Redesigning a minibinder against a Bacteroidota RNA methyltransferase domain

The starting design is a helical minibinder of 84 residues, set against the RNA 2-O ribose methyltransferase substrate binding domain-containing protein from Bacteroidota. All structures and binding effects described here are computed, and none has been measured.

Target sequence: MLSKSRVKYIQTLFHKKFRDEEKRFIIEGPKIINEFLLVSPRMIHEIFAKEEWIQSNGNVLHNIHNDKLTAVTDDDLKKISGLPSPNQVLAIIEKQEYIFPEVSGNENILMLDEIQDPGNMGTIIRIADWFGINKIVCSKTCADIYNPKVIQSTMGSILRVKVLYTDLLSWCKNHAFLPVYAATLHGTSIYEIANITPGIILMGNESKGIKPELHSLSTTKITIPRIGEAESLNAAIAAGIILSHITQKTVLR

Starting design: MALTEEEMQELYNAAFELYDKAMDNDGEDEDDLKELKSLFKDFKKLYYKLKRNGVSHEHSDELDFMKKKIQIKIDSVAEYLARQ

This is the structural model for those sequences.
């Protein structure tokens, strides 16, 4: 049974202010935690898990010290979980400091301007990972990648995708050697662009779109052709369609 | 009609203080349960005001978490006292 003070500490990490101060975040569920245990066990500060999960997962739990593993009750999980229904296991993870990697002219970079919905943010990160895009540059107004909903939506892709929060205009100017493909409702059809060279794929706010000053930096405005009457497409769905098309030549080489 | 960002932040901070006080409650007697219910009533007023005025996605998620945890604590304390 967790003490009152331990419960309170874990609960603080559901608030951005305290995640930033502690440099820690929460992950929940067997799938993502098993991936951290296999890939980055040193990031794990502590695991809180039901006894039956512990008994069933001894082979991956060898990757951490026993003092980092705490058995908890269903009532304990109910108090500390951010999920609608607790999912067996929760972990506190240390944020990893890293230098955002240098960008070459041979790779696609995903750039996000004010993606505010945590579900969209996390799903976009997972989509980027799926298509081998491991670098994302975000405006400071985008959802925090350590928001529990974002983490849940990434399904572990946060381990493989590097995210930089910065001033997008300045970043683009410092990387002017890359073409900028701005995703808009009124651009050139992605299906009419036969050979897209690697560059920046820029996506905007779910309702406002891309800021005007960023439009001026675009080399090409691209669009997914609309046939029906829908006013817009979900940002994560649009990212998937655009990235699938743009990366298809990479797979065929 | 529309609240400023500073007014929204002040309301969020007030909601957080009510939540923090609720989580610090000892939950040992009927007076504690009564206090929890009073804090929750005041918290819910701020919660709905913030939601109506378009609180950020980040703060909205944090408010939902706080609301759920206060309710869980109230239920737990009520169950404990009923077994006395």
């Amino acid at each position: 049974m967790l003490s009152k003070s331990r419960v309170k500490y874990i609960q603080t990490l559901f608030h951005k202010k305290f995640r930033d101060e502690e440099k820690r975040f929460i992950i929940e569920g067997p799938k993502i935690i098993n991936e951290f245990l296999l890939v980055s066990p040193r990031m794990i500060h502590e695991i809180f898990a039901k006894e039956e999960w512990i008994q069933s997962n001894g082979n991956v739990l060898h990757n951490i010290h026993n003092d980092k593993l705490t058995a908890v009750t269903d009532d304990d999980l109910k108090k500390i979980s951010g999920l609608p229904s607790p999912n067996q296991v929760l972990a506190i993870i240390e944020k990893q400091e890293y230098i955002f990697p240098e960008v070459s002219g041979n790779e696609n970079i995903l750039m996000l301007d004010e993606i505010q919905d945590p579900g969209n943010m996390g799903t976009i990160i997972r989509i980027a990972d799926w298509f081998g895009i491991n670098k994302i540059v975000c405006s400071k107004t985008c959802a925090d990648i350590y928001n529990p909903k974002v983490i849940q939506s990434t399904m572990g892709s946060i381990l493989r995708v590097k995210v930089l929060y910065t001033d997008l205009l300045s970043w683009c100017k410092n990387h002017a050697f890359l073409p900028v493909y701005a995703a808009t409702l009124h651009g050139t059809s992605i299906y009419e662009i036969a050979n897209i060279t690697p560059g920046i794929i820029l996506m905007g706010n779910e309702s406002k779109g891309i800021k005007p000053e960023l439009h001026s930096l675009s080399t090409t405005k691209i669009t997914i052709p609309r046939i029906g009457e829908a006013e817009s497409l979900n940002a994560a769905i649009a990212a998937g369609i655009i990235l699938s098309h743009i990366t298809q030549k990479t797979v065929l080489r | 009609m529309a609240l400023t960002e500073e007014e929204m932040q002040e309301l969020y901070n007030a909601a957080f203080e009510l939540y923090d006080k609720a989580m610090d409650n000892d939950g040992e007697d009927e007076d504690d349960l009564k206090e929890l219910k009073s804090l929750f009533k005041d918290f819910k007023k701020l919660y709905y005001k913030l939601k109506r005025n378009g609180v950020s996605h980040e703060h909205s998620d944090e408010l939902d978490f706080m609301k759920k945890k206060i309710q869980i604590k109230i239920d737990s304390v009520a169950e404990y006292l009923a077994r006395q």

The binder lies on a lysine-rich surface, using its first and third helices. From the first helix and the following loop, Asp20, Asp24 and Asp26 pair with target Lys8 and Lys4, while Tyr12 and Phe16 meet target His15. The third helix runs from His57, against the target's Gln116 to Pro118 stretch, past Glu58, Asp61, Glu62 and Phe65 to Lys69, beside target Lys79. Each trial is compared with the working design, the best so far, which is initially this one.

Trial 1 changes Phe16 to Val, Glu58 to Leu and Lys69 to Gln, and predicted binding is greatly reduced. Phe16 rests against target His15 and Phe18, Glu58 forms a salt bridge with target Arg19, and Lys69 hydrogen-bonds to the target backbone at Lys78, Lys79 and Ser81. The variant has no reliable placement, and the loss cannot be divided among the changes.

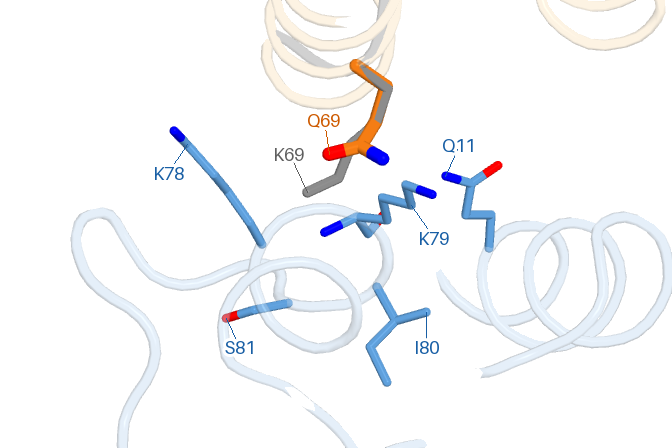
Lys69 to Gln, overlaid on the earlier pose near target Lys78, Lys79 and Ser81, with the old side chain gray, the new one orange and target residues blue. Dashes in these pictures mark polar contacts in a single prediction; some don't hold up in repeat predictions, and the text doesn't count them.

Trial 2 combines Glu58 to Ala, Lys69 to Tyr and Ile72 to Gln. Predicted binding falls sharply, leaving no trustworthy pose. Ile72 only grazes target Lys78, so the charged groups removed at 58 and 69 are the likelier causes, though neither is isolated here.

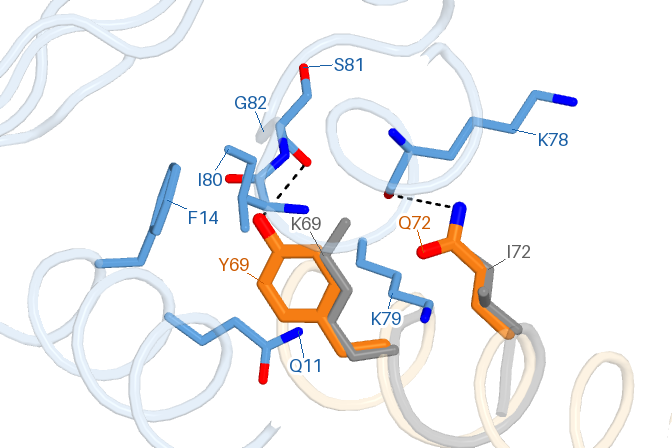
Lys69 to Tyr and Ile72 to Gln, with target Gln11, Lys78, Lys79 and Ser81.

In trial 3, Tyr19 to Phe, Glu62 to Asn and Phe65 to Asn greatly reduce predicted binding. Tyr19 has only marginal contact, but Glu62 hydrogen-bonds to the backbone of target Lys16, and Phe65 nestles against target Gln11, Phe14 and Gly82. A small, polar Asn would cover that patch poorly, although without a dependable pose this remains a guess.

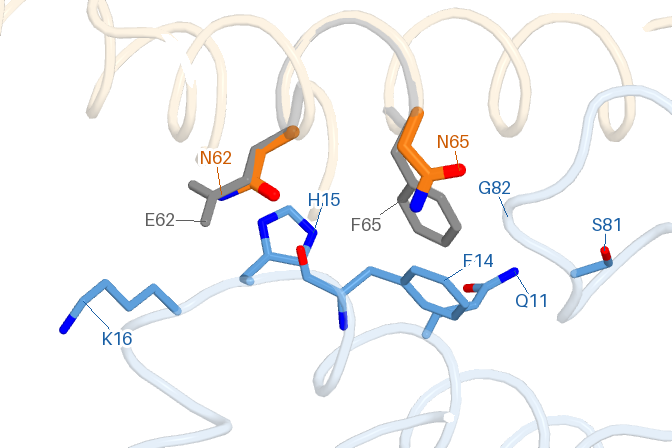
Phe65 to Asn and Glu62 to Asn, overlaid on the earlier pose by target Gln11, Phe14, His15 and Lys16.

Trial 4 tests Glu62 to Tyr alone, and predicted binding is reduced. The ring keeps contact with target His15 and reaches Phe14, but the hydrogen bond to the Lys16 backbone disappears, and binder Met66 loses His15. The added aromatic contact apparently does not repay these losses.

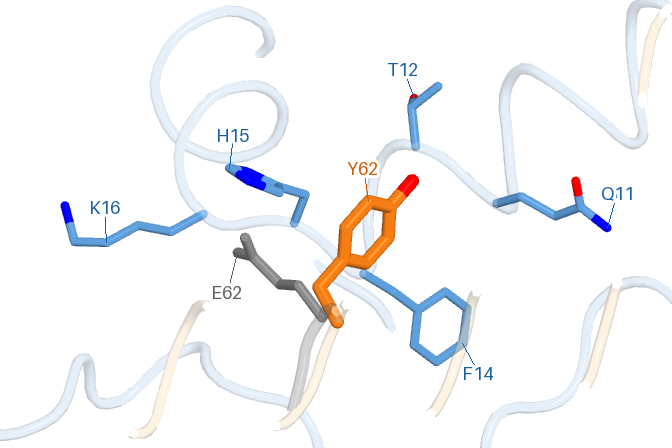
Glu62 to Tyr, with target Phe14, His15 and Lys16.

With Lys73 to Tyr in trial 5, predicted binding drops steeply and the binder can no longer be placed reliably. Lys73, on the third helix, sits close to the like charge of target Lys4, so removing its charge might seem helpful. The contacts do not explain the result.

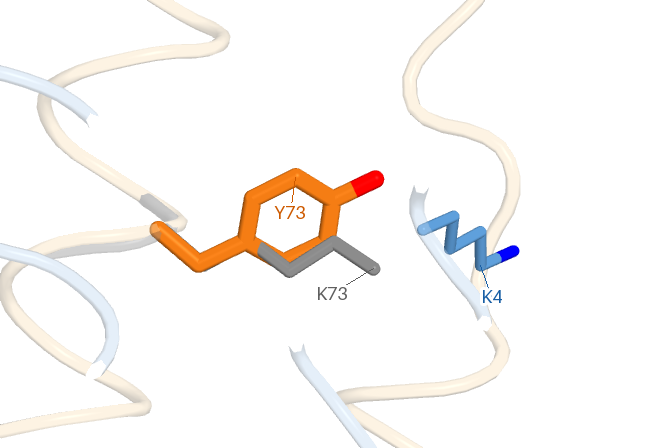
Lys73 to Tyr, overlaid on the earlier pose near target Lys4.

Trial 6 makes Met23 to Asn, Lys68 to Ile and Lys69 to Tyr, with a large reduction in predicted binding and no settled pose. Met23 merely brushes the target. Both lysines, however, donate hydrogen bonds to its backbone, Lys68 at Leu83 and Pro84 and Lys69 at the neighbouring stretch. Losing their amino groups together may release this end of the third helix.

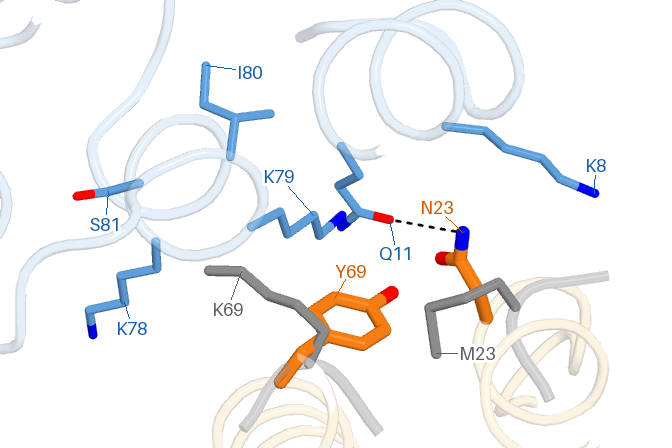
Lys69 to Tyr and Met23 to Asn, with target Lys8, Gln11, Lys79 and Ser81.

Trial 7 changes only Glu58 to Gln. Predicted binding is greatly reduced, and the pose becomes uncertain. Glu58 lies along target Lys16, pairs with Arg19 and hydrogen-bonds to Asn147. Gln has nearly the same shape and can still form hydrogen bonds, which suggests that negative charge is what this basic site favors.

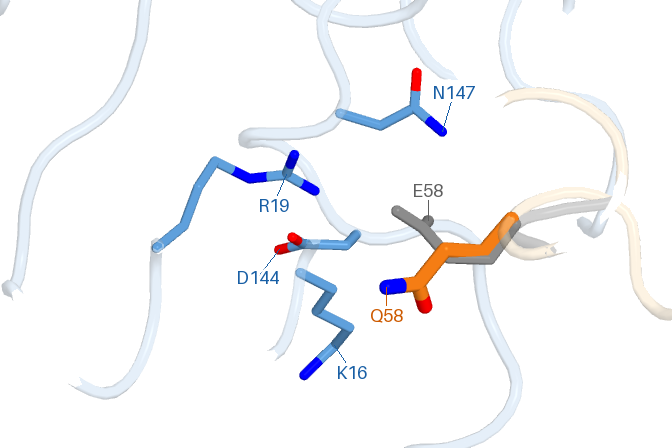
Glu58 to Gln, overlaid on the earlier pose among target Lys16, Arg19, Asp144 and Asn147.

Asp24 to Met, Phe65 to His and Lys69 to Gly make up trial 8, and they greatly reduce predicted binding. They remove the carboxylate paired with target Lys8, put a smaller, more polar ring by target Phe14, and delete the side chain that reaches the backbone around target Lys79. No credible pose remains to show which matters most.

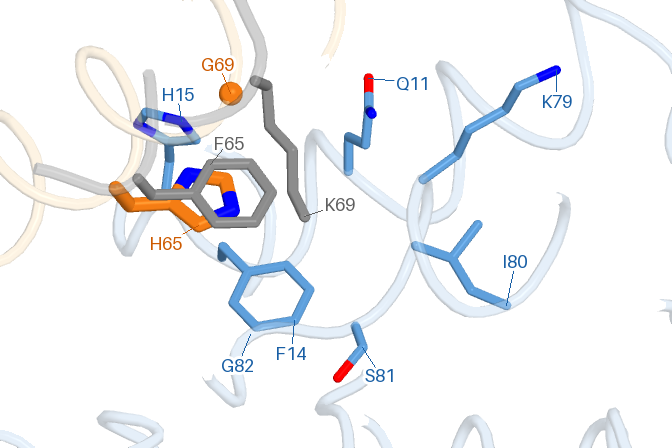
Phe65 to His and Lys69 to Gly, with target Gln11, Phe14, Lys79 and Gly82.

Trial 9 brings Asp24 to Tyr, Glu62 to Met and Phe65 to Leu. Predicted binding is reduced, and the binder adopts a different pose. Tyr24 leaves target Lys4 and Lys8 for Phe14, Gly82 and the Asn147 to Lys149 stretch, while Met62 moves to target Pro84 and Leu65 to Lys78. These greasier contacts seem a poorer match than the original arrangement.

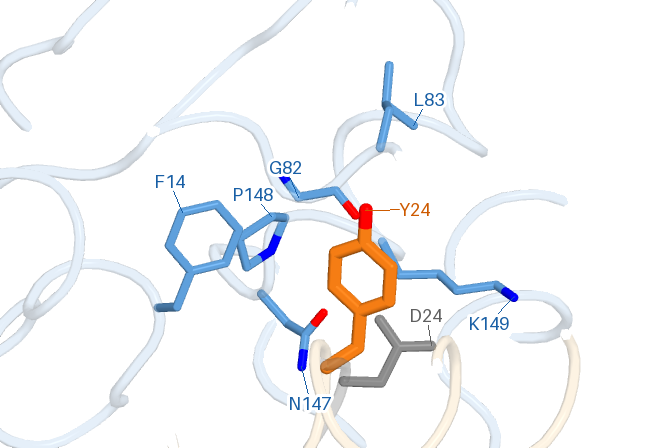
Asp24 to Tyr by target Phe14, Gly82, Asn147 and Lys149, with the old binder overlaid on the new pose.

In trial 10, Asn25 to Asp, Asp61 to Glu and Lys69 to Gly reduce predicted binding. Asp25 loses the backbone hydrogen bond to target Lys4. Glu61 keeps its bond to target Asn147 and reaches Pro118, but no longer forms a salt bridge with Lys149. Gly69 makes no lasting contact, although binder Lys68 picks up the backbone of target Ser81. Any of these losses could contribute.

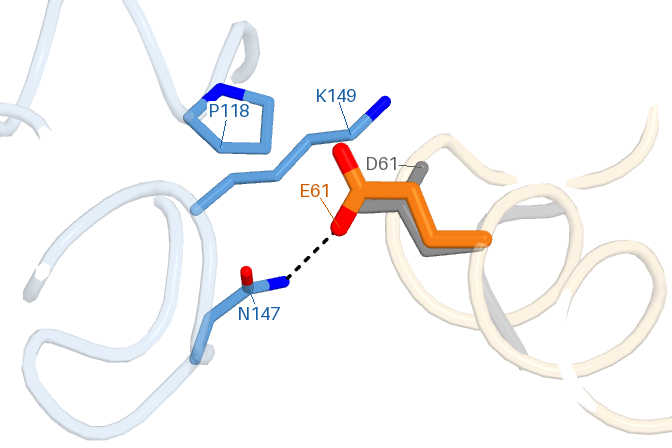
Asp61 to Glu, with target Pro118, Asn147 and Lys149.

Trial 11 changes Glu58 to Asp, and predicted binding is essentially unchanged. The shorter side chain keeps the hydrogen bond to target Asn147 but gives up direct contact with Lys16 and Arg19. Set beside the Gln result, this suggests that an acid near these basic residues matters more than the particular salt bridge. The working design keeps Glu58.

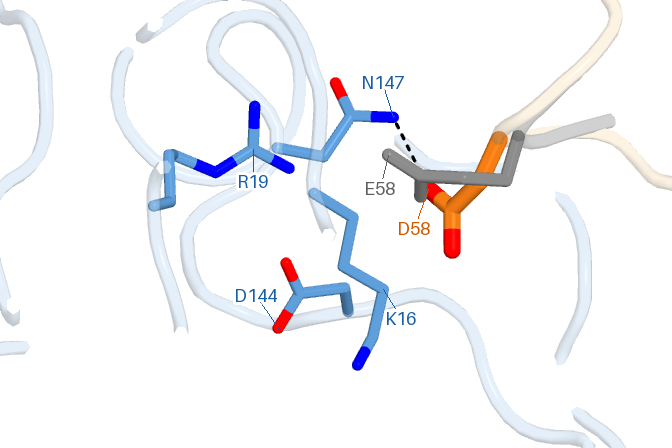
Glu58 to Asp, with target Lys16, Arg19, Asp144 and Asn147.

Tyr19 to Glu, in trial 12, reduces predicted binding. Tyr19 only skims target Gln11 and His15, and Glu19 holds no contact. Meanwhile binder Lys69 swings from target Lys78, Lys79 and Ser81 toward Gln11, and Lys68 takes up the Ser81 backbone. The ring may help indirectly, by keeping nearby side chains in place.

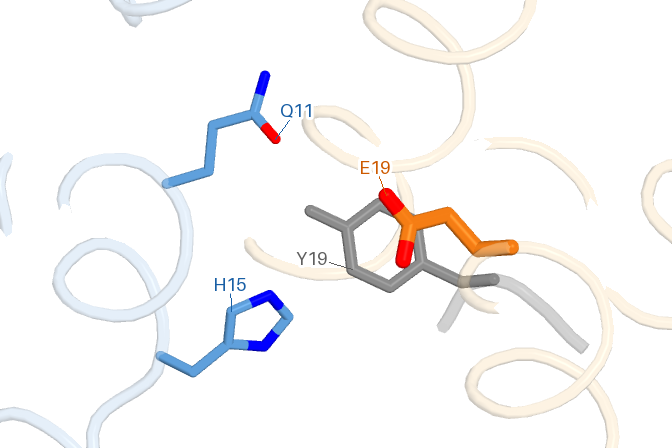
Tyr19 to Glu, with target Gln11 and His15.

Trial 13 alters the first helix with Tyr12 to Arg, Phe16 to Thr and Met23 to Thr. Predicted binding is much reduced, with no reliable placement. The changes remove the aromatic pair around target His15 and Phe18 and add positive charge facing an already basic surface, and either could be costly.

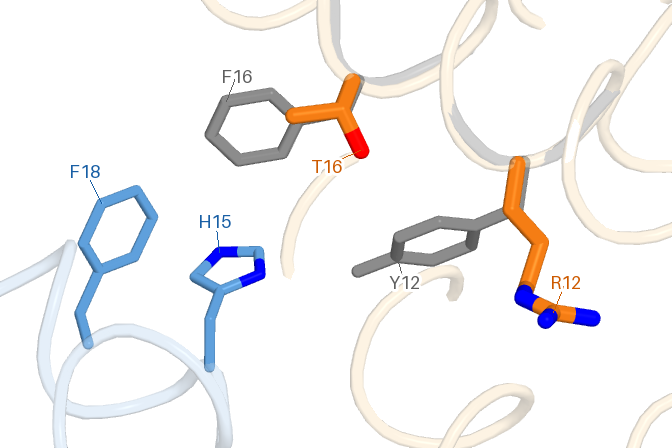
Phe16 to Thr and Tyr12 to Arg, overlaid on the earlier pose by target His15 and Phe18.

Trial 14 takes Glu58 to Ala alone, and predicted binding is greatly reduced, with the pose in doubt. Ala offers neither a charge for target Lys16 and Arg19 nor a side-chain hydrogen bond for Asn147. This fits the inferred need for an acid, and shows that this change could by itself account for trial 2.

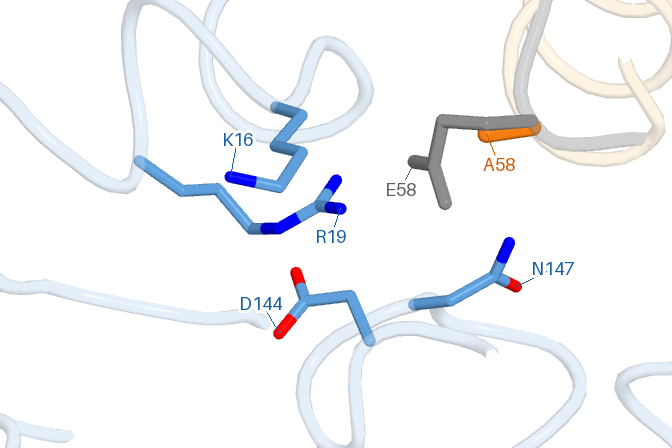
Glu58 to Ala, overlaid on the earlier pose among target Lys16, Arg19, Asp144 and Asn147.

Trial 15 combines Met23 to Gln, His57 to Tyr and Ile72 to Val, and predicted binding is improved. The amide of Gln23 hydrogen-bonds to target Gln11, which Met hardly reached. Tyr57 lays a larger ring on the same target Gln116, Asp117 and Pro118, and Val72 sits more firmly against target Lys78. The credit cannot be split, and all three changes enter the working design.

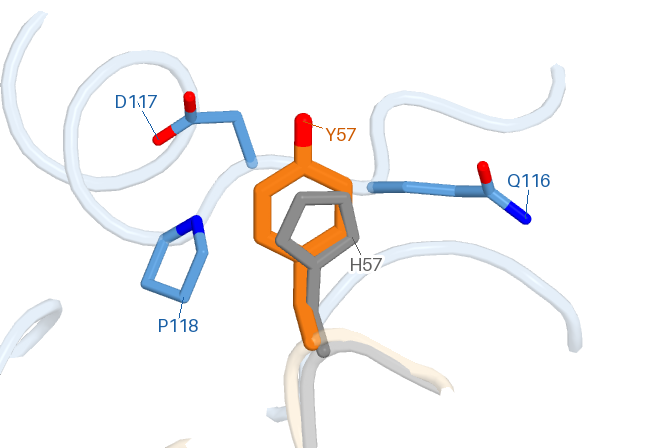
His57 to Tyr, with target Gln116, Asp117 and Pro118.

Trial 16 changes His59 to Gln, which greatly improves predicted binding. Neither side chain makes a persistent contact with the target, so the contacts do not explain the gain. An effect on the third helix next to Glu58 is conceivable. Gln59 joins the working design.

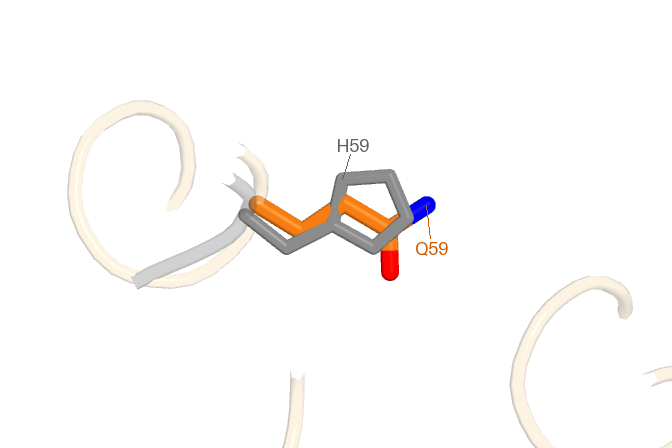
His59 to Gln, with no target residue near enough to be drawn.

In trial 17, Gln23 to Asp, Asp24 to Tyr and Glu58 to Trp greatly reduce predicted binding, and no dependable pose is found. The changes replace the amide bonded to target Gln11 and the acids paired with target Lys8 and Arg19. Glu58 also lies near the like charge of target Asp144, but the earlier neutral replacements suggest that losing this acid could be reason enough.

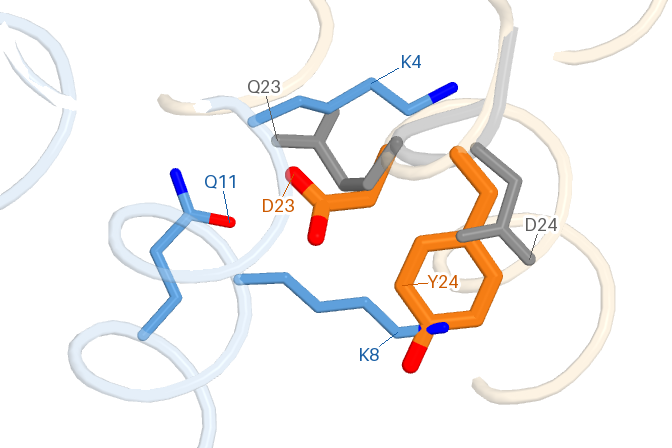
Asp24 to Tyr and Gln23 to Asp, overlaid on the earlier pose by target Lys4, Lys8 and Gln11.

The best design overall comes from trial 16 and carries Met23 to Gln, His57 to Tyr, His59 to Gln and Ile72 to Val. Its predicted binding is greatly improved over the start, and its interface is modelled with confidence.

Final design: MALTEEEMQELYNAAFELYDKAQDNDGEDEDDLKELKSLFKDFKKLYYKLKRNGVSYEQSDELDFMKKKIQVKIDSVAEYLARQ

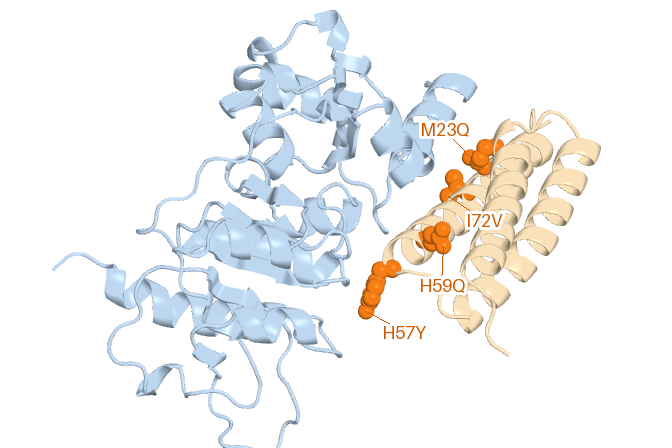
The whole final complex, with the target pale blue, the binder pale orange and the side chains that differ from the start as orange spheres.

The predictions favor a binder that meets this basic surface with well-placed acids. The clearest case is binder position 58, near target Lys16, Arg19 and Asn147, where Glu or Asp serves and Gln or Ala does not. Glu62, bonded to the target Lys16 backbone, is preferred over Tyr. Asp20, Asp24 and Asp26 pair with target Lys8 and Lys4, and Asp61 with Lys149, though none was tested alone.

Between the acids, the favored design uses the rings of Tyr12, Phe16 and Phe65 around target Phe14, His15 and Phe18, and the long reach of Lys69 to the target backbone at Lys78 and Ser81, again on evidence from combined changes. Tyr19 and Gln23 both hydrogen-bond to target Gln11 in the final model. The predictions support Gln23, Tyr57 and Val72 as a set, and Gln59 individually. They argue against neutralizing position 58, trading interface acids for bulky hydrophobic residues, or assuming that a residue with little direct contact, such as the starting Tyr19 or Lys73, is free to change.